# Side-chain swaps in a nanobody against a bacterial ribosome-associated protein

The starting design was a 121-residue nanobody (VHH) directed at a ribosome-associated protein from bacteria.

Target sequence: MDIKVKENTELKNLLKLANLVSSGGEAKYAILEGEVVLNGEVTNVIRKKLKNGDVVEFNGEILKVVTDGN

Starting binder: EVQLVESGGGVVQPGGSLRLSCAASGFTFSSHSMYWYRQAAGIERELIASIYPDDLTYYVKSVKGRFTISRDNSENTMYLQMNSLRAEDTGLYYCATYIGGRPPRRPIFHWGQGTLVTVSS

Structure prediction before any mutation:
């Protein structure tokens, strides 16, 4: 699923925008517990700044980051 | 038991091509994301390419346009076609996957033993 965000949108905010979590606390928990994979690597960086073309996996969902600066 | 077996590595000249294979077993191949990593001496492993169940692909900048990741779900095999090889592509190449990853279970990383690619003039 493509998700349109601004360049440097934080990982925790992406999960909320995609409706994969219901709150920032839920996003934080998922990231810190190693449940989120960014570009093939589990990440614990809650405010990781995302770039165009980054791919995030969580709970069986695959999100492709798309920024408007194409 | 999850098994990932890489093959196809070898010695090539700069500008040459190689095709790597990753034979996978012990999980539902078609429903899992698959990755190629490489590791040069003295450097941490790096992701170079990913392929996802819907055939979305991801490449790091250093290989984009030169490498192509693909998969054959009927053979449980992932491939990496490497063209226009350079000396900096030398390293041990691993295929990998994450298994699990439905909360509360965390994804567990699995990778093979690697296949060596040497690009030398």
């Amino acid at each position: 699923m493509d998700i349109k965000v601004k360049e440097n949108t934080e990982l925790k905010n992406l999960l909320k925008l995609a409706n994969l979590v219901s709150s920032g606390g839920e996003a934080k928990y998922a990231i810190l517990e190693g449940e989120v994979v960014l570009n093939g690597e589990v990440t614990n960086v809650i405010r990781k700044k995302l770039k165009n073309g980054d791919v995030v996996e969580f709970n069986g969902e695959i999100l492709k980051v798309v920024t408007d600066g194409n | 038991e999850v098994q990932l077996v890489e093959s196809g590595g070898g010695v090539v000249q700069p500008g040459g091509s190689l095709r790597l294979s990753c034979a996978a077993s012990g999980f539902t191949f078609s429903s899992h994301s698959m990755y190629w990593y490489r590791q040069a001496a003295g450097i941490e492993r790096e992701l170079i390419a990913s392929i996802y169940p819907d055939d979305l692909t991801y490449y790091v900048k250093s290989v984009k346009g030169r490498f192509t990741i693909s998969r054959d779900n009927s053979e449980n095999t992932m491939y990496l076609q490497m063209n226009s090889l350079r000396a900096e592509d030398t390293g041990l190449y691993y295929c990998a996957t994450y298994i699990g990853g439905r909360p509360p279970r965390r994804p567990i990383f699995h990778w093979g033993q690697g296949t060596l690619v040497t690009v030398s003039s």

All structures and changes in binding described here were predicted, not measured. Numbering runs sequentially along each chain and follows no antibody scheme.

The binder's CDR2 residues Y52, P53 and L56 covered a strand surface formed by target V55, E57, I62 and K64. From CDR1, S33 and Y35 hydrogen-bonded to target E57. Binder Y37, L47, Y58 and Y98 gathered around the target loop spanning V37 to V42, while P103, R106 and P107 in CDR3 lay by the acidic target residues E33 and E35.

## 1. Y52→H

Binder Y52, which rested against target V55, E57 and I62, became histidine. With this swap in the sequence, predicted affinity was far lower than for the starting design. No reliable pose emerged. The smaller, more polar ring may have been a poor cover for the valine and isoleucine.

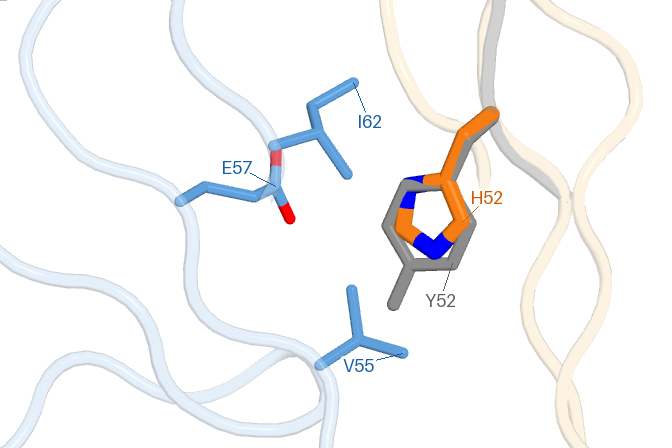
Y52→H laid onto the earlier pose, with the old side chain in gray, the new one in orange and target V55, E57 and I62 in blue. Dashes in these pictures mark polar contacts in a single prediction; the text counts only contacts that most of the models share.

## 2. S31→N

Binder S31 in CDR1 had no lasting contact with the target. On swapping it for asparagine, computed binding held about steady. The asparagine found no partner either, which probably explained the indifference, and the swap was not kept.

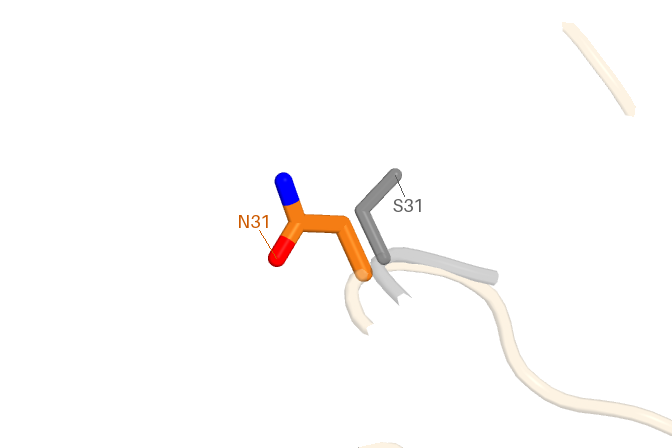
S31→N, with no target residue near enough to be drawn.

## 3. Y35→R

Arginine replaced binder Y35, which lay against target G40 and hydrogen-bonded to E57. Against the starting design, the swap was predicted to lose heavily. The variant could not be placed with confidence. Although arginine can pair with glutamate, its flexible chain presumably could not stand in for a flat ring carrying a well-placed hydroxyl.

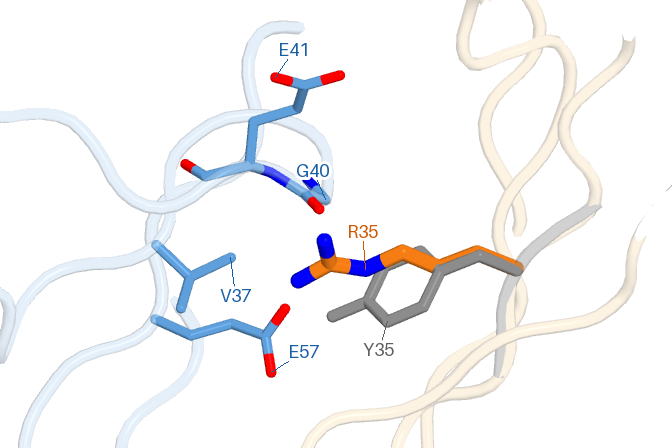
Y35→R laid onto the earlier pose, among target V37, G40, E41 and E57.

## 4. Y52→F

This step removed only the hydroxyl from binder Y52, the residue covering target V55, E57 and I62. With phenylalanine introduced, modelled affinity fell sharply, and no dependable pose remained. The hydroxyl therefore seemed to matter, though the starting contacts showed no hydrogen bond to explain why.

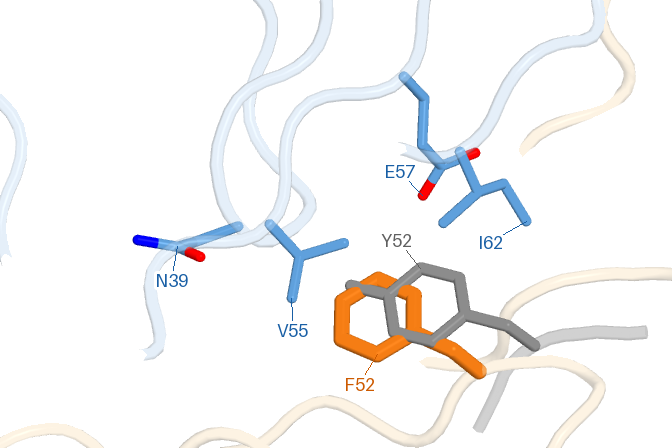
Y52→F beside target N39, V55, E57 and I62.

## 5. Y58→E

Binder Y58 in CDR2 leaned on target N39. Once glutamate took its place, the predicted interaction weakened greatly, and the binding geometry became uncertain. The likely costs were the lost aromatic surface and a new negative charge in the neighborhood of target D54.

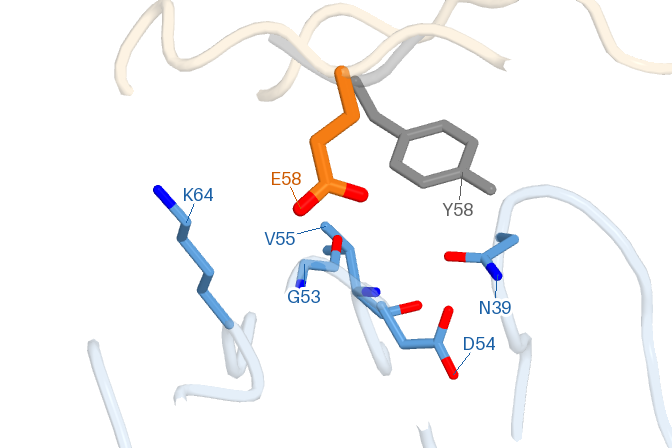
Y58→E laid onto the earlier pose, near target N39, G53, D54, V55 and K64.

## 6. Y98→H

Binder Y98 in CDR3 sat against target V37, G40 and V42, hydrogen-bonding to the backbone of the latter two. With histidine there, predicted affinity was far higher, and this variant became the best design so far.

H98 formed a hydrogen bond to target E57, already the partner of binder S33 and Y35. A compact donor facing that carboxylate apparently suited the site better than a bulky ring against the loop.

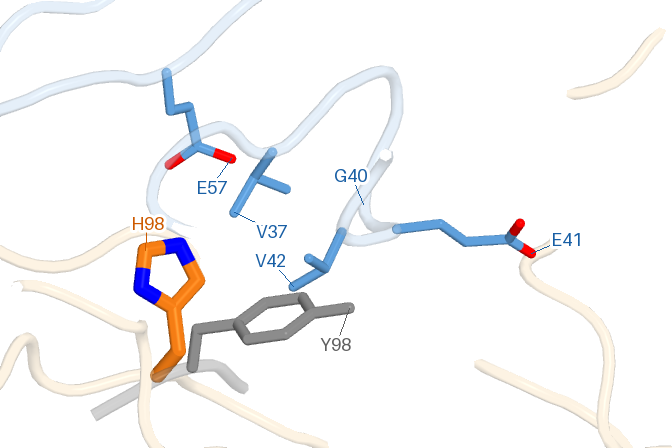
Y98→H with target V37, G40, E41, V42 and E57.

## 7. P104→R

In the H98 design, binder P104 only grazed target E35. On swapping it for arginine, computed binding improved, and R104 was carried forward with H98.

The arginine made salt bridges to target E26 and E35, lay along E35, F58 and N59, and hydrogen-bonded to N59 through its backbone. Elsewhere, binder R106 lost its bonds to target E33. Bringing a positive charge from this loop into the acidic patch probably outweighed that loss.

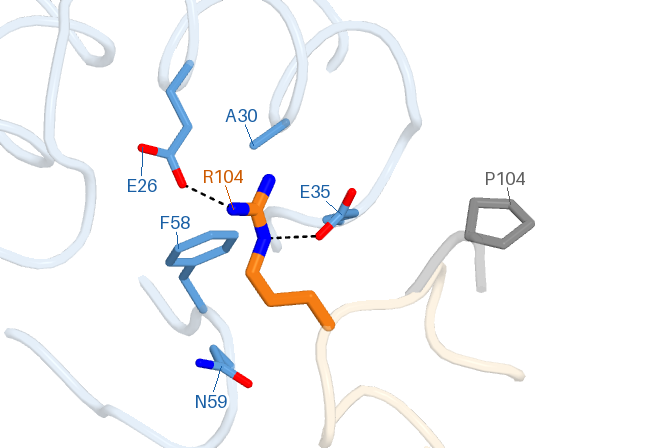
P104→R with the old binder laid onto the new pose, near target E26, E35, F58 and N59.

## 8. R106→H

Binder R106, now resting on target G34, was changed to histidine. Against the best design so far, the swap was predicted to lose on binding. H106 still touched G34, so the contacts offered little explanation. Giving up a positive charge near target E33 and E35 was a plausible cost, since histidine is mostly neutral.

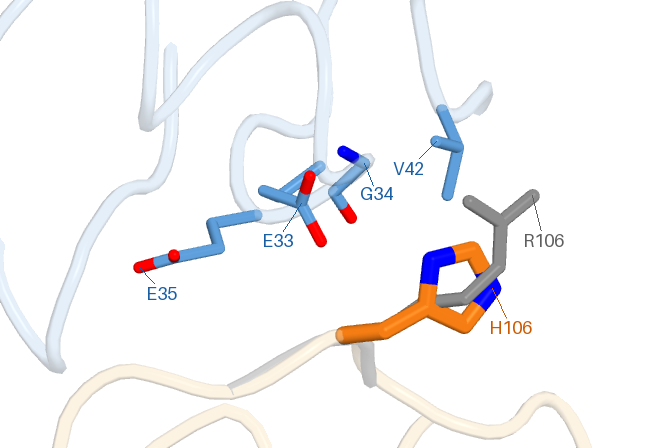
R106→H beside target E33, G34, E35 and V42.

## 9. Y52→S

Serine replaced binder Y52 over target V55, E57 and I62. Modelled affinity dropped steeply, and no trustworthy pose was found. Serine retained a hydroxyl but presumably lacked the reach and surface to span these strand residues.

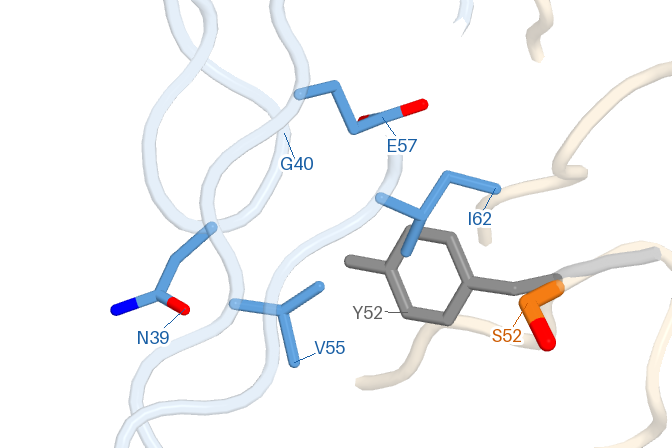
Y52→S laid onto the earlier pose, with target N39, G40, V55, E57 and I62.

## 10. P107→F

Binder P107 sat against target E35. Once phenylalanine was introduced, the predicted interaction became much weaker.

F107 touched target E35 and V37, and binder F109 reached target V42. However, binder R102 and R104 no longer nestled against target G60 and E35, respectively. Losing proline's backbone constraint while adding bulk may have disturbed the fit of CDR3.

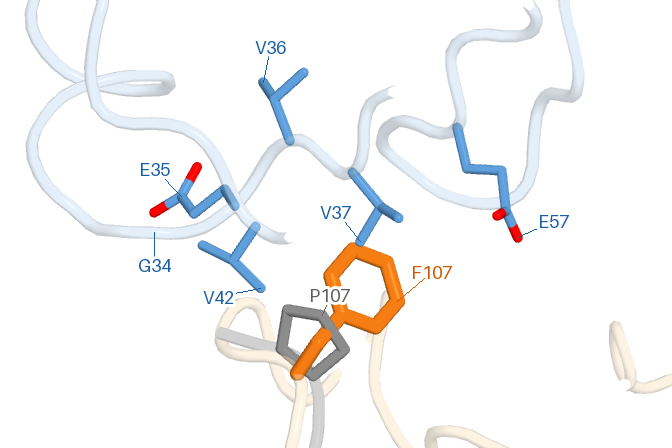
P107→F among target G34, E35, V37 and V42.

## 11. R104→G

Binder R104, which bridged to target E26 and E35 and lay along F58 and N59, was cut back to glycine. Predicted affinity was lower than for the best design so far. G104 merely brushed E35, and no neighboring residue took over the salt bridges. Leaving the acidic patch unpaired was the likely cost.

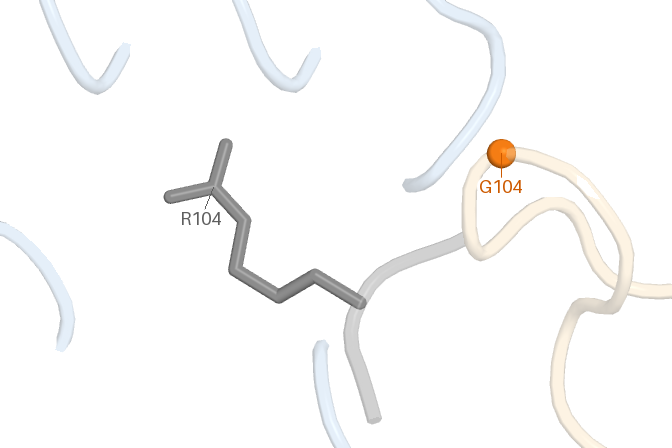
R104→G with the old binder laid onto the new pose and no target residue close enough to draw.

## 12. Y52→D

Aspartate took the place of binder Y52 against target V55, E57 and I62. Computed binding deteriorated severely, leaving no convincing pose. The swap probably both uncovered the hydrophobic side chains and set a repelling charge beside E57.

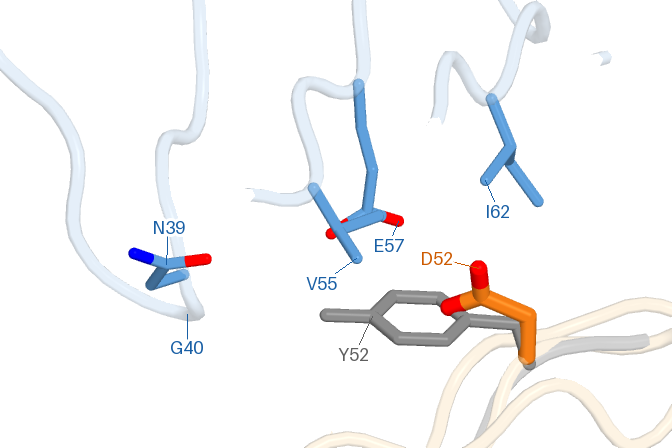
Y52→D laid onto the earlier pose, with target N39, G40, V55, E57 and I62.

## 13. P103→A

Binder P103, by now only skimming target N59, became alanine. Against the best design so far, the prediction was roughly a tie, and proline stayed. The A103 backbone hydrogen-bonded to N59, but binder H98 and R102 slipped away from target V37 and G60. These gains and losses may have cancelled.

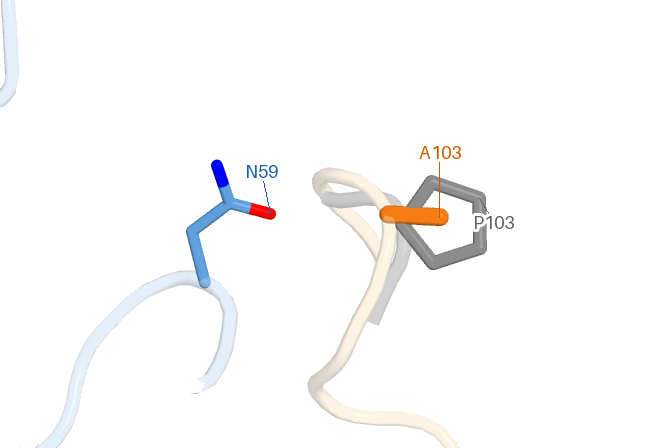
P103→A next to target N59.

## 14. R104→T

This step put threonine in place of binder R104, the partner of target E26, E35, F58 and N59. Modelled affinity held about level, and arginine was retained.

T104 made no stable contact, but binder R105 stepped in, forming a salt bridge to target E35 and lying against F58. Glycine had produced no such rescue. The comparison suggested that the patch needed an arginine from this loop, and that either position could supply it.

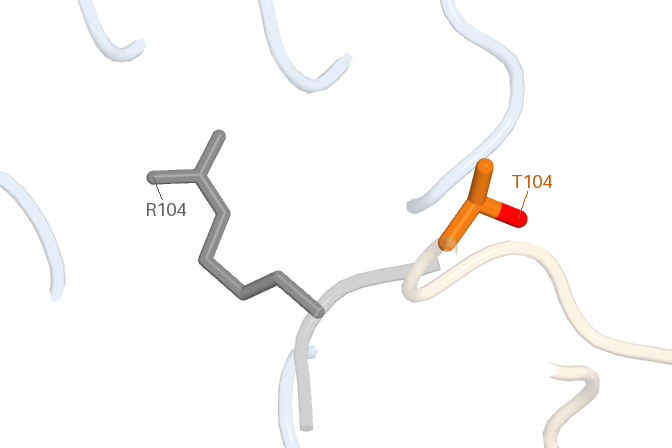
R104→T with the old binder laid onto the new pose and no target residue within drawing range.

## 15. G100→L

Binder G100 in CDR3 had no persistent contact with the target. Once leucine was introduced, the predicted interaction strengthened, and L100 joined H98 and R104 in the best design so far.

The leucine settled against target N59. Binder R104 also reached target Y29, while binder R105 and R106 hydrogen-bonded to target N59 and the E33 backbone, respectively. Some packing was lost, including that of binder H98 on target V37. Leucine probably helped by adding surface and steadying the loop where glycine had left it flexible.

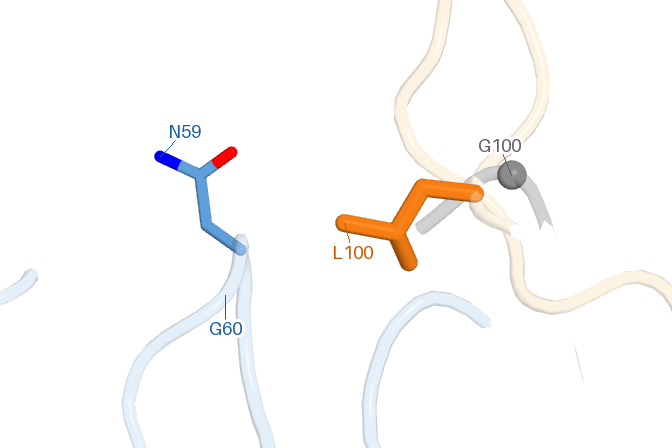
G100→L beside target N59 and G60.

## 16. Y35→N

Binder Y35, still touching target G40 and bonded to E57, was swapped for asparagine. Predicted affinity came out lower. N35 scarcely reached G40 and made no bond to E57, most likely because it was too short. In CDR3, the salt bridge to target E35 passed from binder R104 to R105.

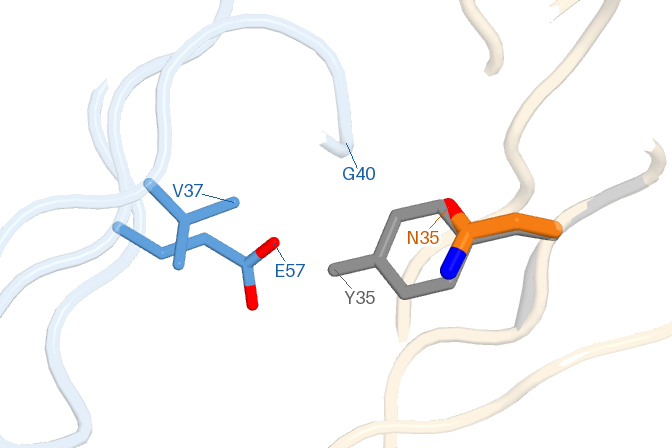
Y35→N with target V37, G40 and E57.

## 17. Y35→P

Proline was tried at the same binder position, where tyrosine linked target G40 and E57. Computed binding deteriorated relative to the best design so far.

P35 made only glancing contact with G40. Binder Y37 and L47 picked up target E41, and binder S50 bonded to the target N39 backbone. These additions apparently could not make up for the missing ring and its bond to E57.

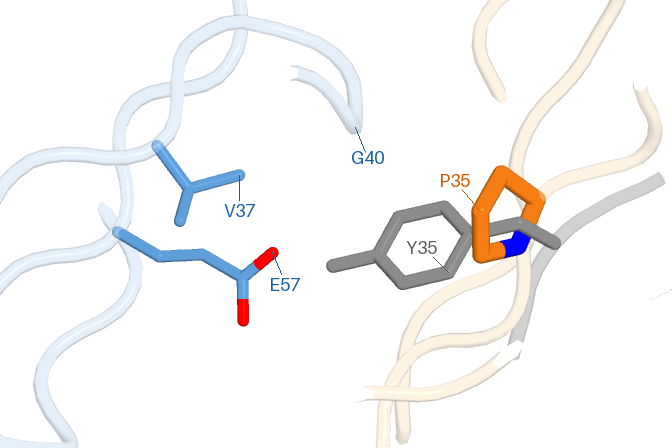
Y35→P with target V37, G40 and E57.

## 18. P107→E

Binder P107, which lay on target E35 and V37 in this design, became glutamate. The swap was predicted to lose against the best design so far.

E107 kept both contacts and added a backbone-to-backbone hydrogen bond with target G34, but binder Y58 let go of target N39 and binder L100 left target N59. As with phenylalanine, removing proline may have altered how the binder sat, and an acid beside E35 was probably unwelcome.

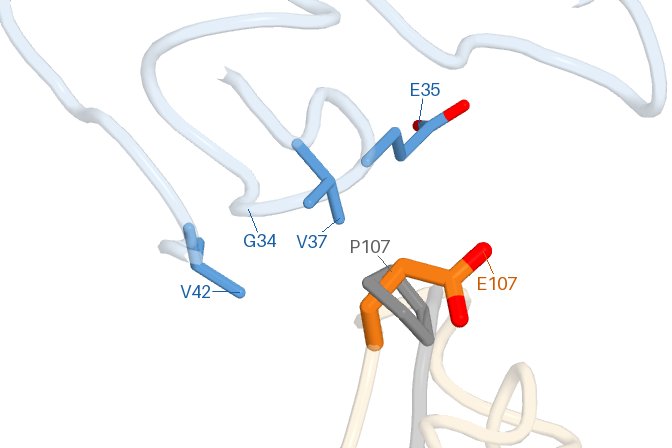
P107→E among target G34, E35, V37 and V42.

## 19. Y58→T

Binder Y58 both leaned on target N39 and hydrogen-bonded to it. With threonine introduced, modelled affinity fell. T58 only brushed target V55, and binder L47 also lost contact with N39. Together with the glutamate result, this suggested that the position needed tyrosine's reach and flat surface.

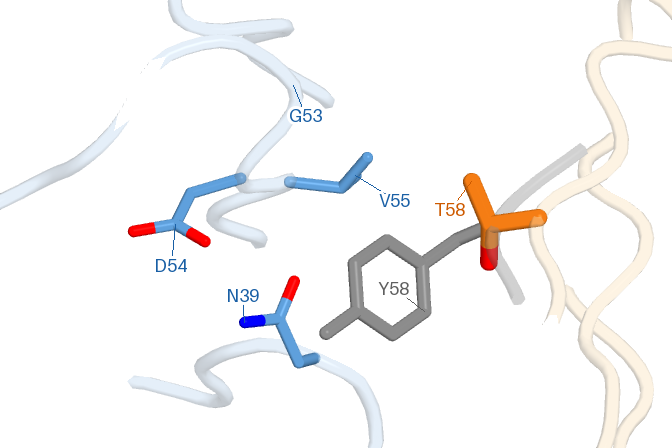
Y58→T near target N39, G53, D54 and V55.

## The resulting design and the target's preferences

The best design overall carried Y98→H, P104→R and G100→L. It was predicted to bind far better than the start, with a confidently modelled interface.

Final binder: EVQLVESGGGVVQPGGSLRLSCAASGFTFSSHSMYWYRQAAGIERELIASIYPDDLTYYVKSVKGRFTISRDNSENTMYLQMNSLRAEDTGLYYCATHILGRPRRRPIFHWGQGTLVTVSS

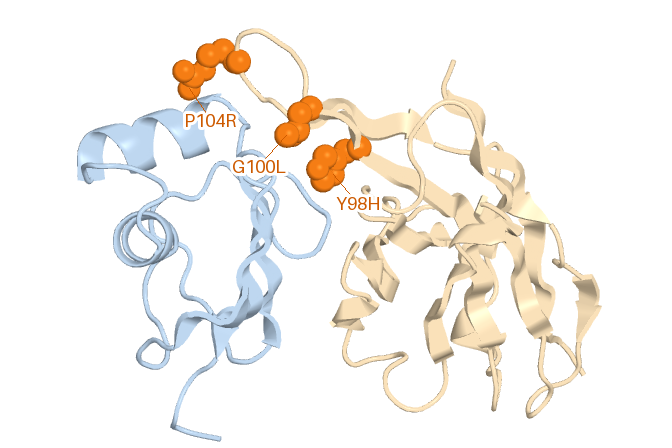
The whole final complex, with the target in pale blue, the binder in pale orange and the side chains that differ from the start as orange spheres.

On the strand surface at target V55, E57 and I62, the predictions favored tyrosine at binder position 52, flanked by P53 and L56. Histidine, serine, aspartate and even phenylalanine all fared far worse there. They also favored tyrosine at binder 35, spanning target G40 and E57, and at binder 58, against target N39.

At binder 98, histidine was strongly preferred to tyrosine. It showed no steady target contact in the final model, so its advantage may have owed as much to smaller size as to the hydrogen bond seen earlier.

Along the target's acidic patch, the predictions favored a positively charged CDR3, with an arginine at binder 104 or 105 reaching target E35 and another at binder 106 near target E33. They also preferred leucine over glycine at binder 100, against target N59, and proline at binder 107. Binder positions 31 and 103 each tolerated the swap tried.

The changes to avoid, on these predictions, were replacing binder Y35, Y52, Y58 or P107, adding acids beside the target's own, and removing a CDR3 arginine when no neighbor took over its role.